The starting design was a helical minibinder of 94 residues, modelled against a bacterial Mth938-like domain-containing protein.

Target sequence: MIPRIEDYSFGRIVISGKTYTSDVKIILDRIVPNWWRREGHYLHPEDIEDILASEAEVLVVGTGAYGVMKIDPAVKEACAQRGMRLEAYKTAEAVKRFNALAEAGEKVAGAFHLTC

Starting binder: QFLSPRNRRRFRELAELLGGKEKELREVIRGLARRVGRSYDEAAQIFANSVFPPGASLEQRRRRGREFLRFLKQLFKDDPRQLRLIEALERALQ

Folding the sequences together gives this model.
Amino acid sequence: MIPRIEDYSFGRIVISGKTYTSDVKIILDRIVPNWWRREGHYLHPEDIEDILASEAEVLVVGTGAYGVMKIDPAVKEACAQRGMRLEAYKTAEAVKRFNALAEAGEKVAGAFHLTC
Amino acid sequence: QFLSPRNRRRFRELAELLGGKEKELREVIRGLARRVGRSYDEAAQIFANSVFPPGASLEQRRRRGREFLRFLKQLFKDDPRQLRLIEALERALQ
């Protein structure tokens, strides 16, 4: 079962009753904490290789509370090569979208930048 | 202003990177805490995590420090006092 995000605010996210204070991925039924990127505010395909190798059909990216994280165009291409749709939003919106897709029975993954 | 033992160490590392500007750093962390609705300790953790990811080289720490301070200037563009403090940290960045 895909975990649900219960709360989000700047620098904090609550998933299945547990609080995370560093960036986090949700890959179908797994929560991957302490997600570090090679570039803190620029997402590359190597930062999501585990998602790209998964059975997820949609990836929701949270670009930060203020949307500071940029997404390399190669990420969308890598997702498409795996039959995966990419959606990106500021993180508060991304959380709501992730939950909506999971509730609808979609095979969703999430990658969430929690601060900037 | 309470800091956990871990975050006391991280604060010292931040201050060292920022030219020893402890007073200014405390005030900027306090301002961040108020703006984003977090405790002082949590805001210090956010600052440190943004600058010091695991394995970050000194050059990566400097670059991340500049990026985070630039973000803070935008966040506090309506607050001249905070802007002056942030700019002092920016000038002191080692």

The binder sat mostly against target loops. Its V36, I46 and F71 gathered around target F10, while F68, F71 and L75 on helix 4 covered target Y66 and C116. Binder P53 rested on target W36, and binder R38 and Q45 supplied hydrogen bonds.

All structures and outcomes here are model predictions, so experiments might show something different. Each trial was made from and compared with the best design so far, called the reference.

## Trial 1: R63->Y

Binder R63, on helix 4, only grazed target E39. With tyrosine there, predicted binding was about the same, and the reference stood. The ring made equally little contact, and gains elsewhere, between binder E67 and target H41 and between binder F71 and target V68, brought no net benefit.

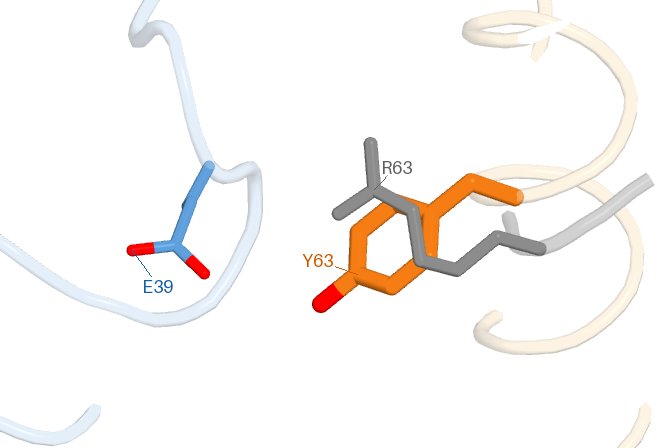
R63->Y near target E39, with the old side chain in gray, the new one in orange and the target residue in blue. The close-ups each come from a single predicted structure, whose polar contacts are dashed; the text goes by what most predictions agree on, which may be fewer bonds.

## Trial 2: I46->L + P54->E

Binder I46, on helix 3, lay against target F10, and loop residue P54 brushed target W36. The pair came out far behind in the prediction and was dropped. The binder could no longer be placed reliably, so contacts cannot explain the loss.

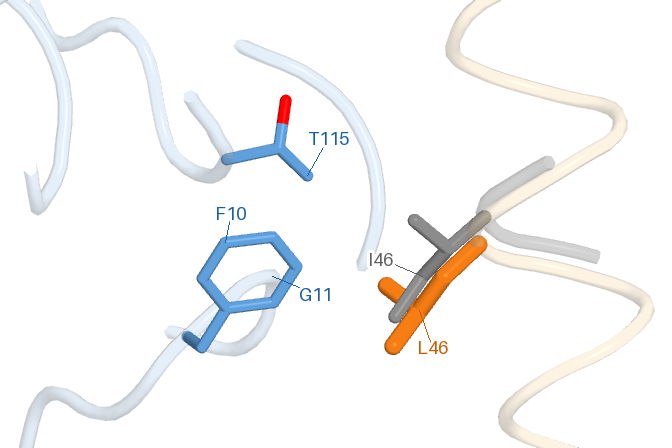
I46->L beside target F10, G11 and T115.

## Trial 3: Q45->N + R63->F

Binder Q45, on helix 3, hydrogen-bonded to target T21, while R63 skimmed target E39. Predicted binding hardly moved, and neither substitution was kept. The shorter asparagine lost the bond and the phenylalanine found no lasting partner, suggesting that this bond was dispensable.

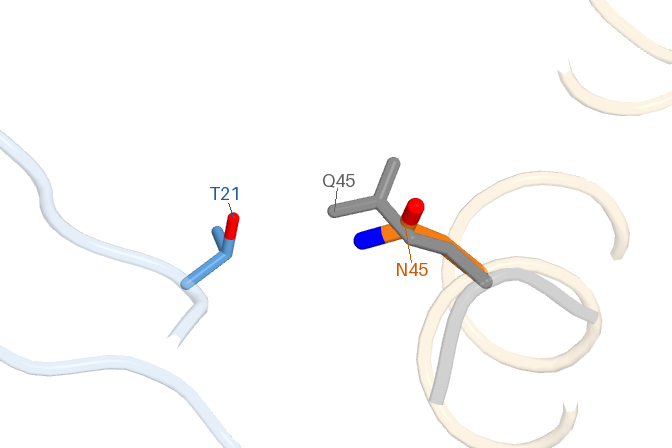
Q45->N beside target T21.

## Trial 4: N49->Y + E67->N

Binder N49, on helix 3, lightly touched target T21 and S22, as E67, on helix 4, did target H41. Predicted binding was much weaker, and the reference stayed. No dependable pose emerged to show which substitution was responsible.

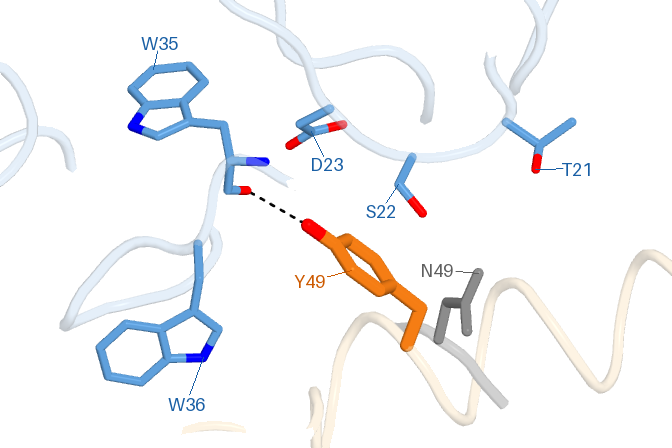
N49->Y among target T21, S22, D23, W35 and W36.

## Trial 5: F68->M + F71->L

Both helix 4 phenylalanines contacted target C116, and F71 also reached target F10 and Y66. Replacing them was predicted to weaken binding, so both remained. M68 made no stable contact, and L71 traded target F10 and Y66 for H41 and V68. Lost aromatic packing probably outweighed the new contact between binder E67 and target H41.

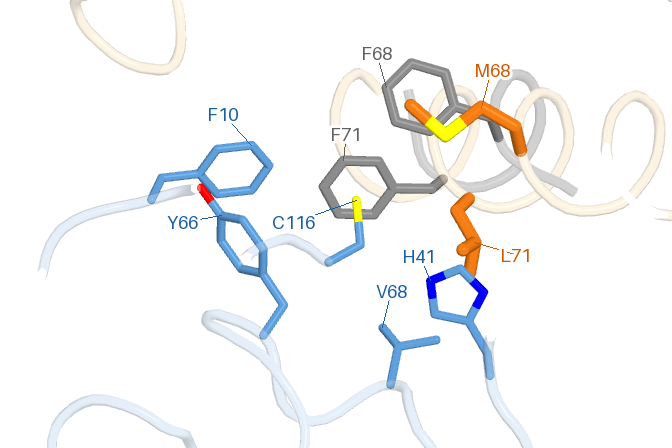
F68->M + F71->L with target F10, H41, Y66, V68 and C116.

## Trial 6: N49->A

Binder N49, at the fringe of target T21 and S22, was now changed alone. Alanine came out behind in the prediction and was discarded. It brushed the same residues, leaving the difference unexplained by contacts.

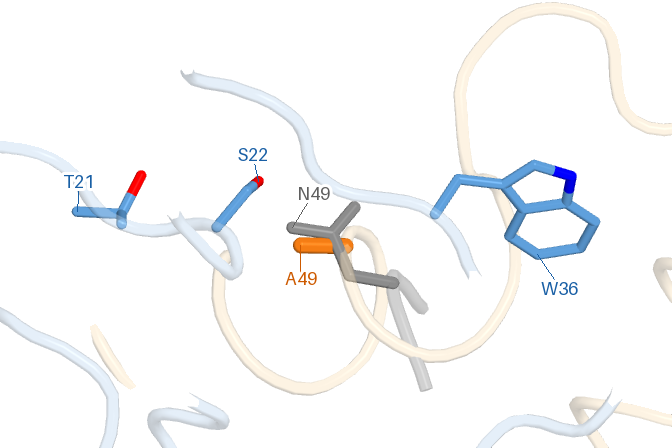
N49->A near target T21, S22 and W36.

## Trial 7: A56->S + R91->K

Neither binder A56, in a loop, nor R91, on helix 5, touched the target consistently. Predicted binding was weaker, and the pair was set aside. The replacements made no lasting contact either, so any cause may lie within the binder itself.

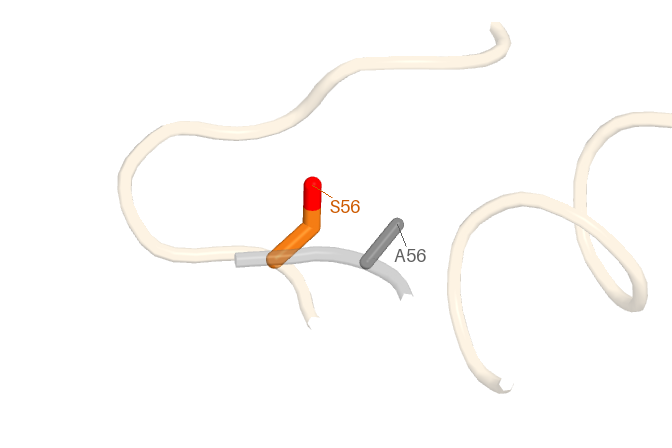
A56->S, with no target residue close enough to draw.

## Trial 8: R64->F + L75->N

On helix 4, binder R64 skirted the target stretch from R37 to G40, and L75 leaned on target Y66. The design fell far behind in the prediction and was not kept. Its placement was uncertain. Putting a polar amide at a hydrophobic contact could have contributed, but the two effects cannot be separated.

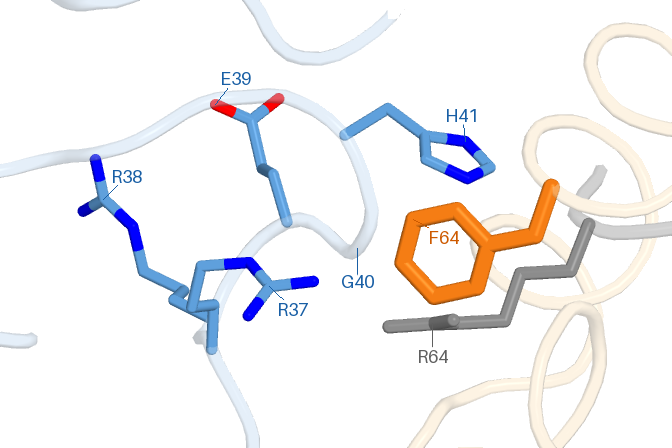
R64->F alongside target R37 through H41.

## Trial 9: V36->A

Binder V36, on helix 2, packed against target F10. Trimming it was predicted to weaken binding, and valine stayed. Alanine still reached the ring but presumably buried less of it.

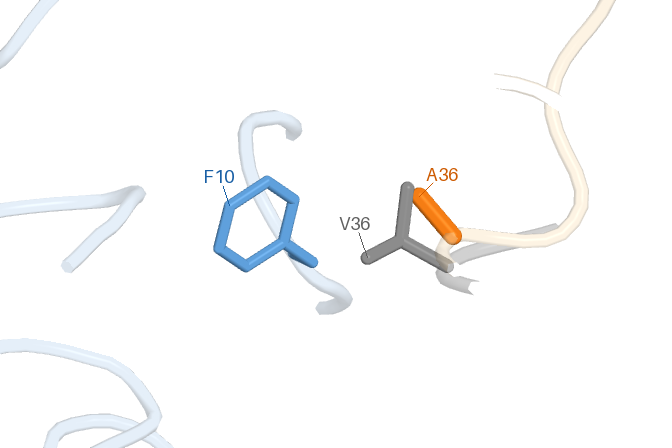
V36->A beside target F10.

## Trial 10: R38->K + P53->A

Binder loop residue R38 hydrogen-bonded to target S9 and the F10 backbone, but also pressed against target R12, another positive charge. Binder P53, also in a loop, contacted target W36. The pair came out ahead in the prediction and became the reference.

K38 kept both bonds and packed against target F10, without the close approach to R12. A53 still met target W36. Reduced charge repulsion is a plausible explanation, although neither substitution was tested alone.

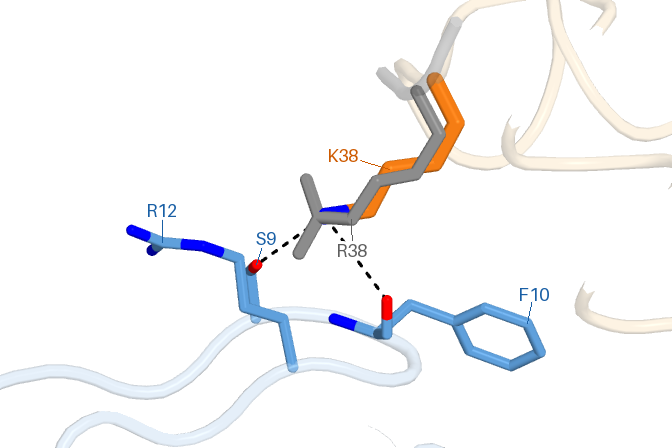
R38->K with target S9, F10 and R12.

## Trial 11: E67->F + R81->K

Binder E67 grazed target H41, while R81, on helix 5, had no regular target partner. The prediction was essentially level, leaving the reference unchanged. F67 settled against target H41 and V68, but binder R64 lost a hydrogen bond it made in the reference to the target R37 backbone, perhaps offsetting the gain.

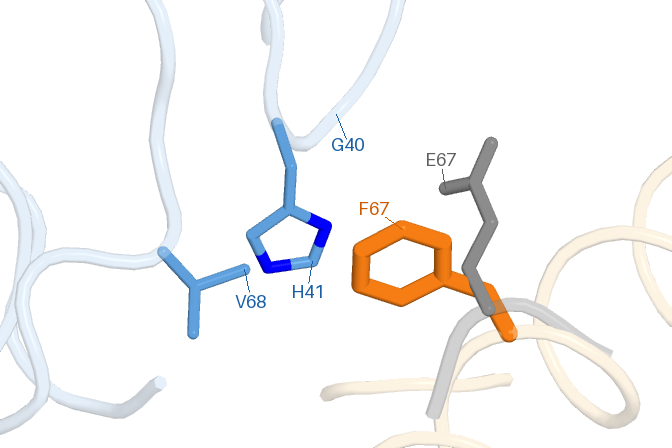
E67->F near target G40, H41 and V68.

## Trial 12: V36->I + R64->L

Binder V36 touched target F10, and R64 bonded to the target R37 backbone. Together the substitutions were predicted to weaken binding greatly, and were dropped. I36 still met target F10 and L64 met target W36, but the R37 bond disappeared, as did the bond from binder K38 to the target F10 backbone. New hydrogen bonds from binder N49 and E67 apparently did not compensate.

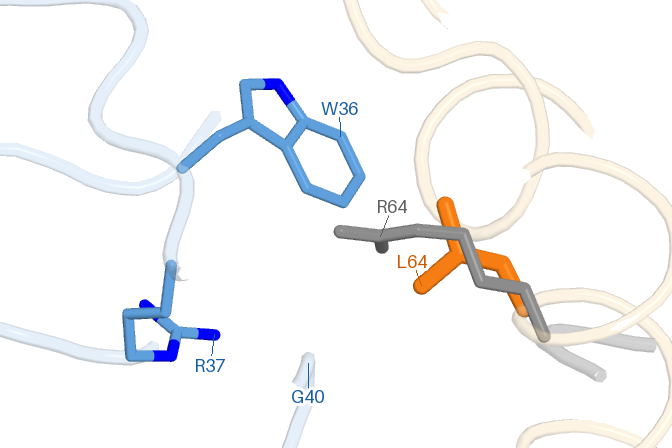
R64->L near target W36, R37 and G40.

## Trial 13: Q74->A

Binder Q74, on helix 4, had no persistent target contact. Alanine left predicted binding much as it was and was not adopted. It too stayed clear of the target, suggesting a minor role for this position, although binder N49 gained a bond to the target T21 backbone.

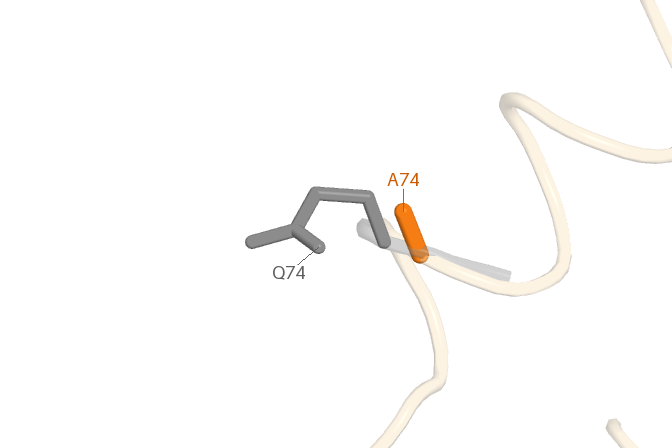
Q74->A, with no target residue near enough to show.

## Trial 14: A53->P + F68->Y

Binder A53 rested on target W36, and F68 on target C116. Restoring proline and adding the hydroxyl gave weaker predicted binding, so the reference held. Both contacts survived, offering no explanation. The result would fit a preference for alanine at 53, but the tyrosine could equally be responsible.

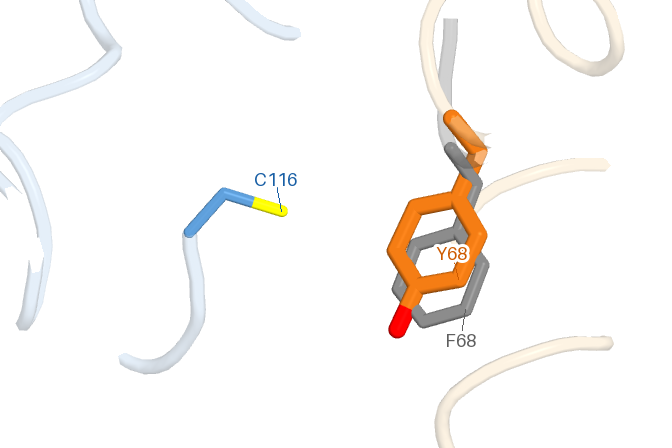
F68->Y beside target C116.

## Trial 15: K38->M

Binder K38 lay against target F10 and hydrogen-bonded to its backbone and to target S9. Methionine came out far behind in the prediction, and lysine was retained. The packing remained but both bonds vanished. Methionine has a similar shape but no side-chain donor, so the lysine's amino group probably mattered.

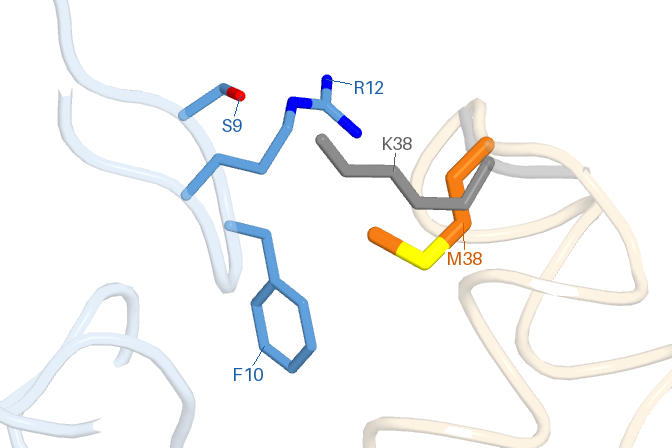
K38->M with target S9, F10 and R12.

## Trial 16: F71->H

In the reference, binder F71 spanned target F10, Y66, V68 and C116. Predicted binding weakened with histidine, which was not kept. H71 hydrogen-bonded to target H41 but left F10 and Y66, and binder P54 and F68 also lost packing. As with leucine, giving up the two target rings seems to have been costly.

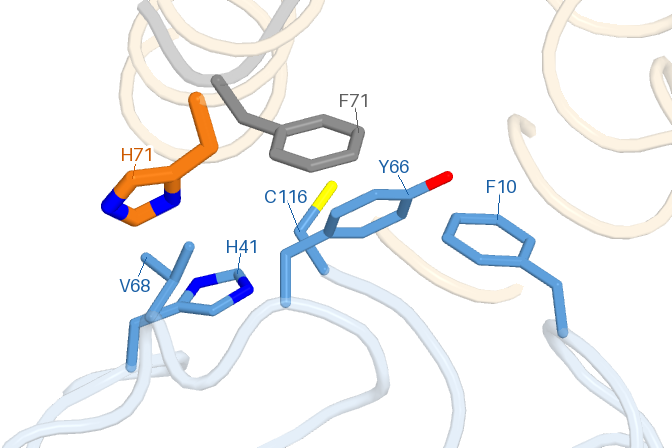
F71->H among target F10, H41, Y66, V68 and C116.

## Trial 17: L75->Y

Binder L75 sat against target Y66. Tyrosine was predicted to weaken binding sharply, so leucine stayed. Y75 kept the contact and added a hydrogen bond to Y66, while binder I46 and N49 gained contacts too. However, binder K38 lost its bond to the target F10 backbone, suggesting that the larger ring shifted the binder.

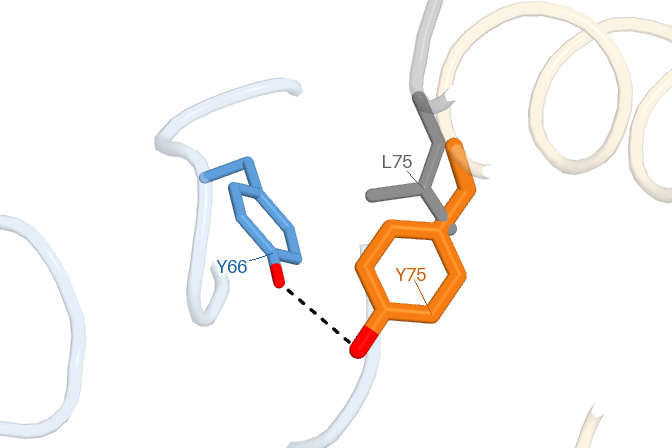
L75->Y beside target Y66.

## Trial 18: N49->H

Binder N49 still made only glancing contact with target T21 and S22. With histidine, predicted binding was stronger, and this design became the reference. H49 hydrogen-bonded to target S22 and packed against S22 and W36, although binder R64 lost its bond to the target R37 backbone. A compact polar ring probably filled space that asparagine and alanine left open.

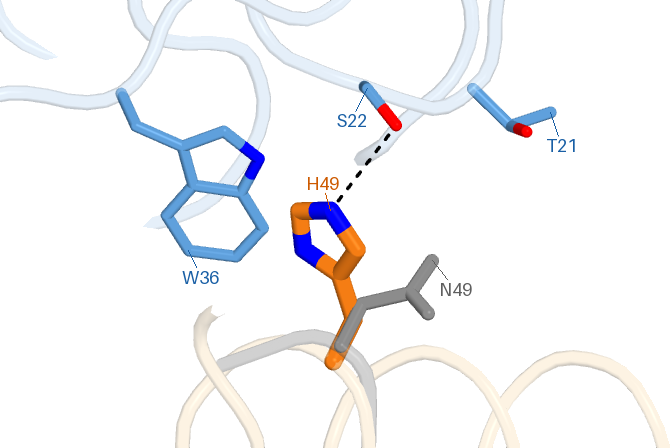
N49->H near target T21, S22 and W36.

## Trial 19: R64->S

Binder R64 now lay against target W36. Serine fell far behind in the prediction and was discarded. It made no stable target contact, and binder F71 lost touch with target V68. The long arginine may have helped to seat helix 4.

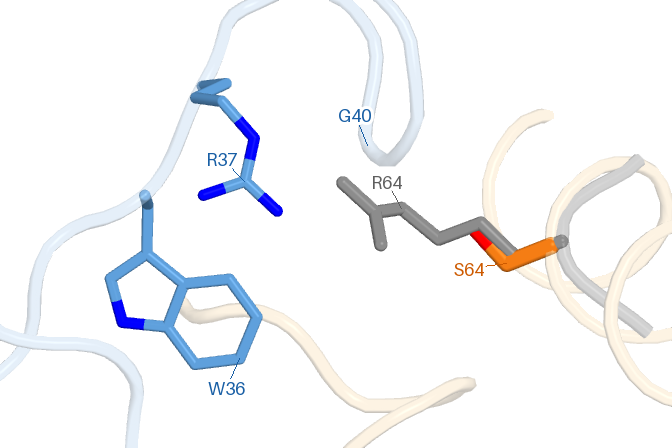
R64->S near target W36, R37 and G40.

## The resulting design

The best design came from trial 18 and carried R38->K + N49->H + P53->A. Its predicted binding was far stronger than that of the start, and its interface was modelled with confidence.

Final binder: QFLSPRNRRRFRELAELLGGKEKELREVIRGLARRVGKSYDEAAQIFAHSVFAPGASLEQRRRRGREFLRFLKQLFKDDPRQLRLIEALERALQ

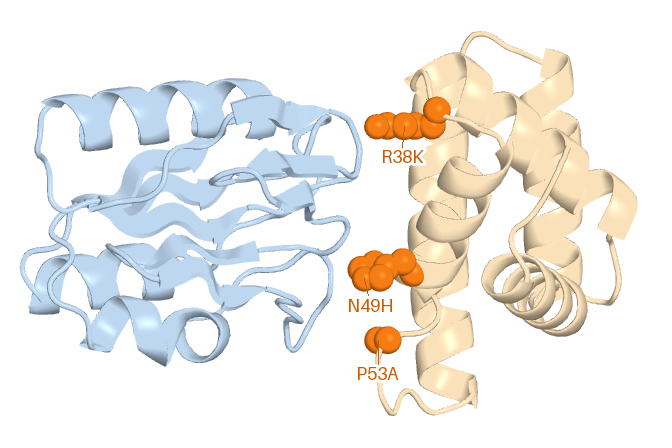
The final complex, with the target pale blue, the binder pale orange and the side chains changed from the start as orange spheres.

The predictions favor hydrophobic cover over target F10, Y66 and C116, supplied by binder V36, I46, F68, F71 and L75. Fit appears important: valine did better than alanine at 36, phenylalanine better than histidine at 71, and leucine much better than tyrosine at 75. The evidence for I46 and F68 is less direct, since they were changed only in pairs.

Around that patch, the predictions favor a lysine at binder position 38, donating hydrogen bonds to target S9 and the F10 backbone without crowding R12. They also favor a histidine at 49 bridging target S22 and W36, with binder A53, P54 and the long R64 completing the cover of W36. They argue against removing the donor at 38, shortening 64 to serine, or accepting a new hydrogen bond at the expense of existing contacts with target F10.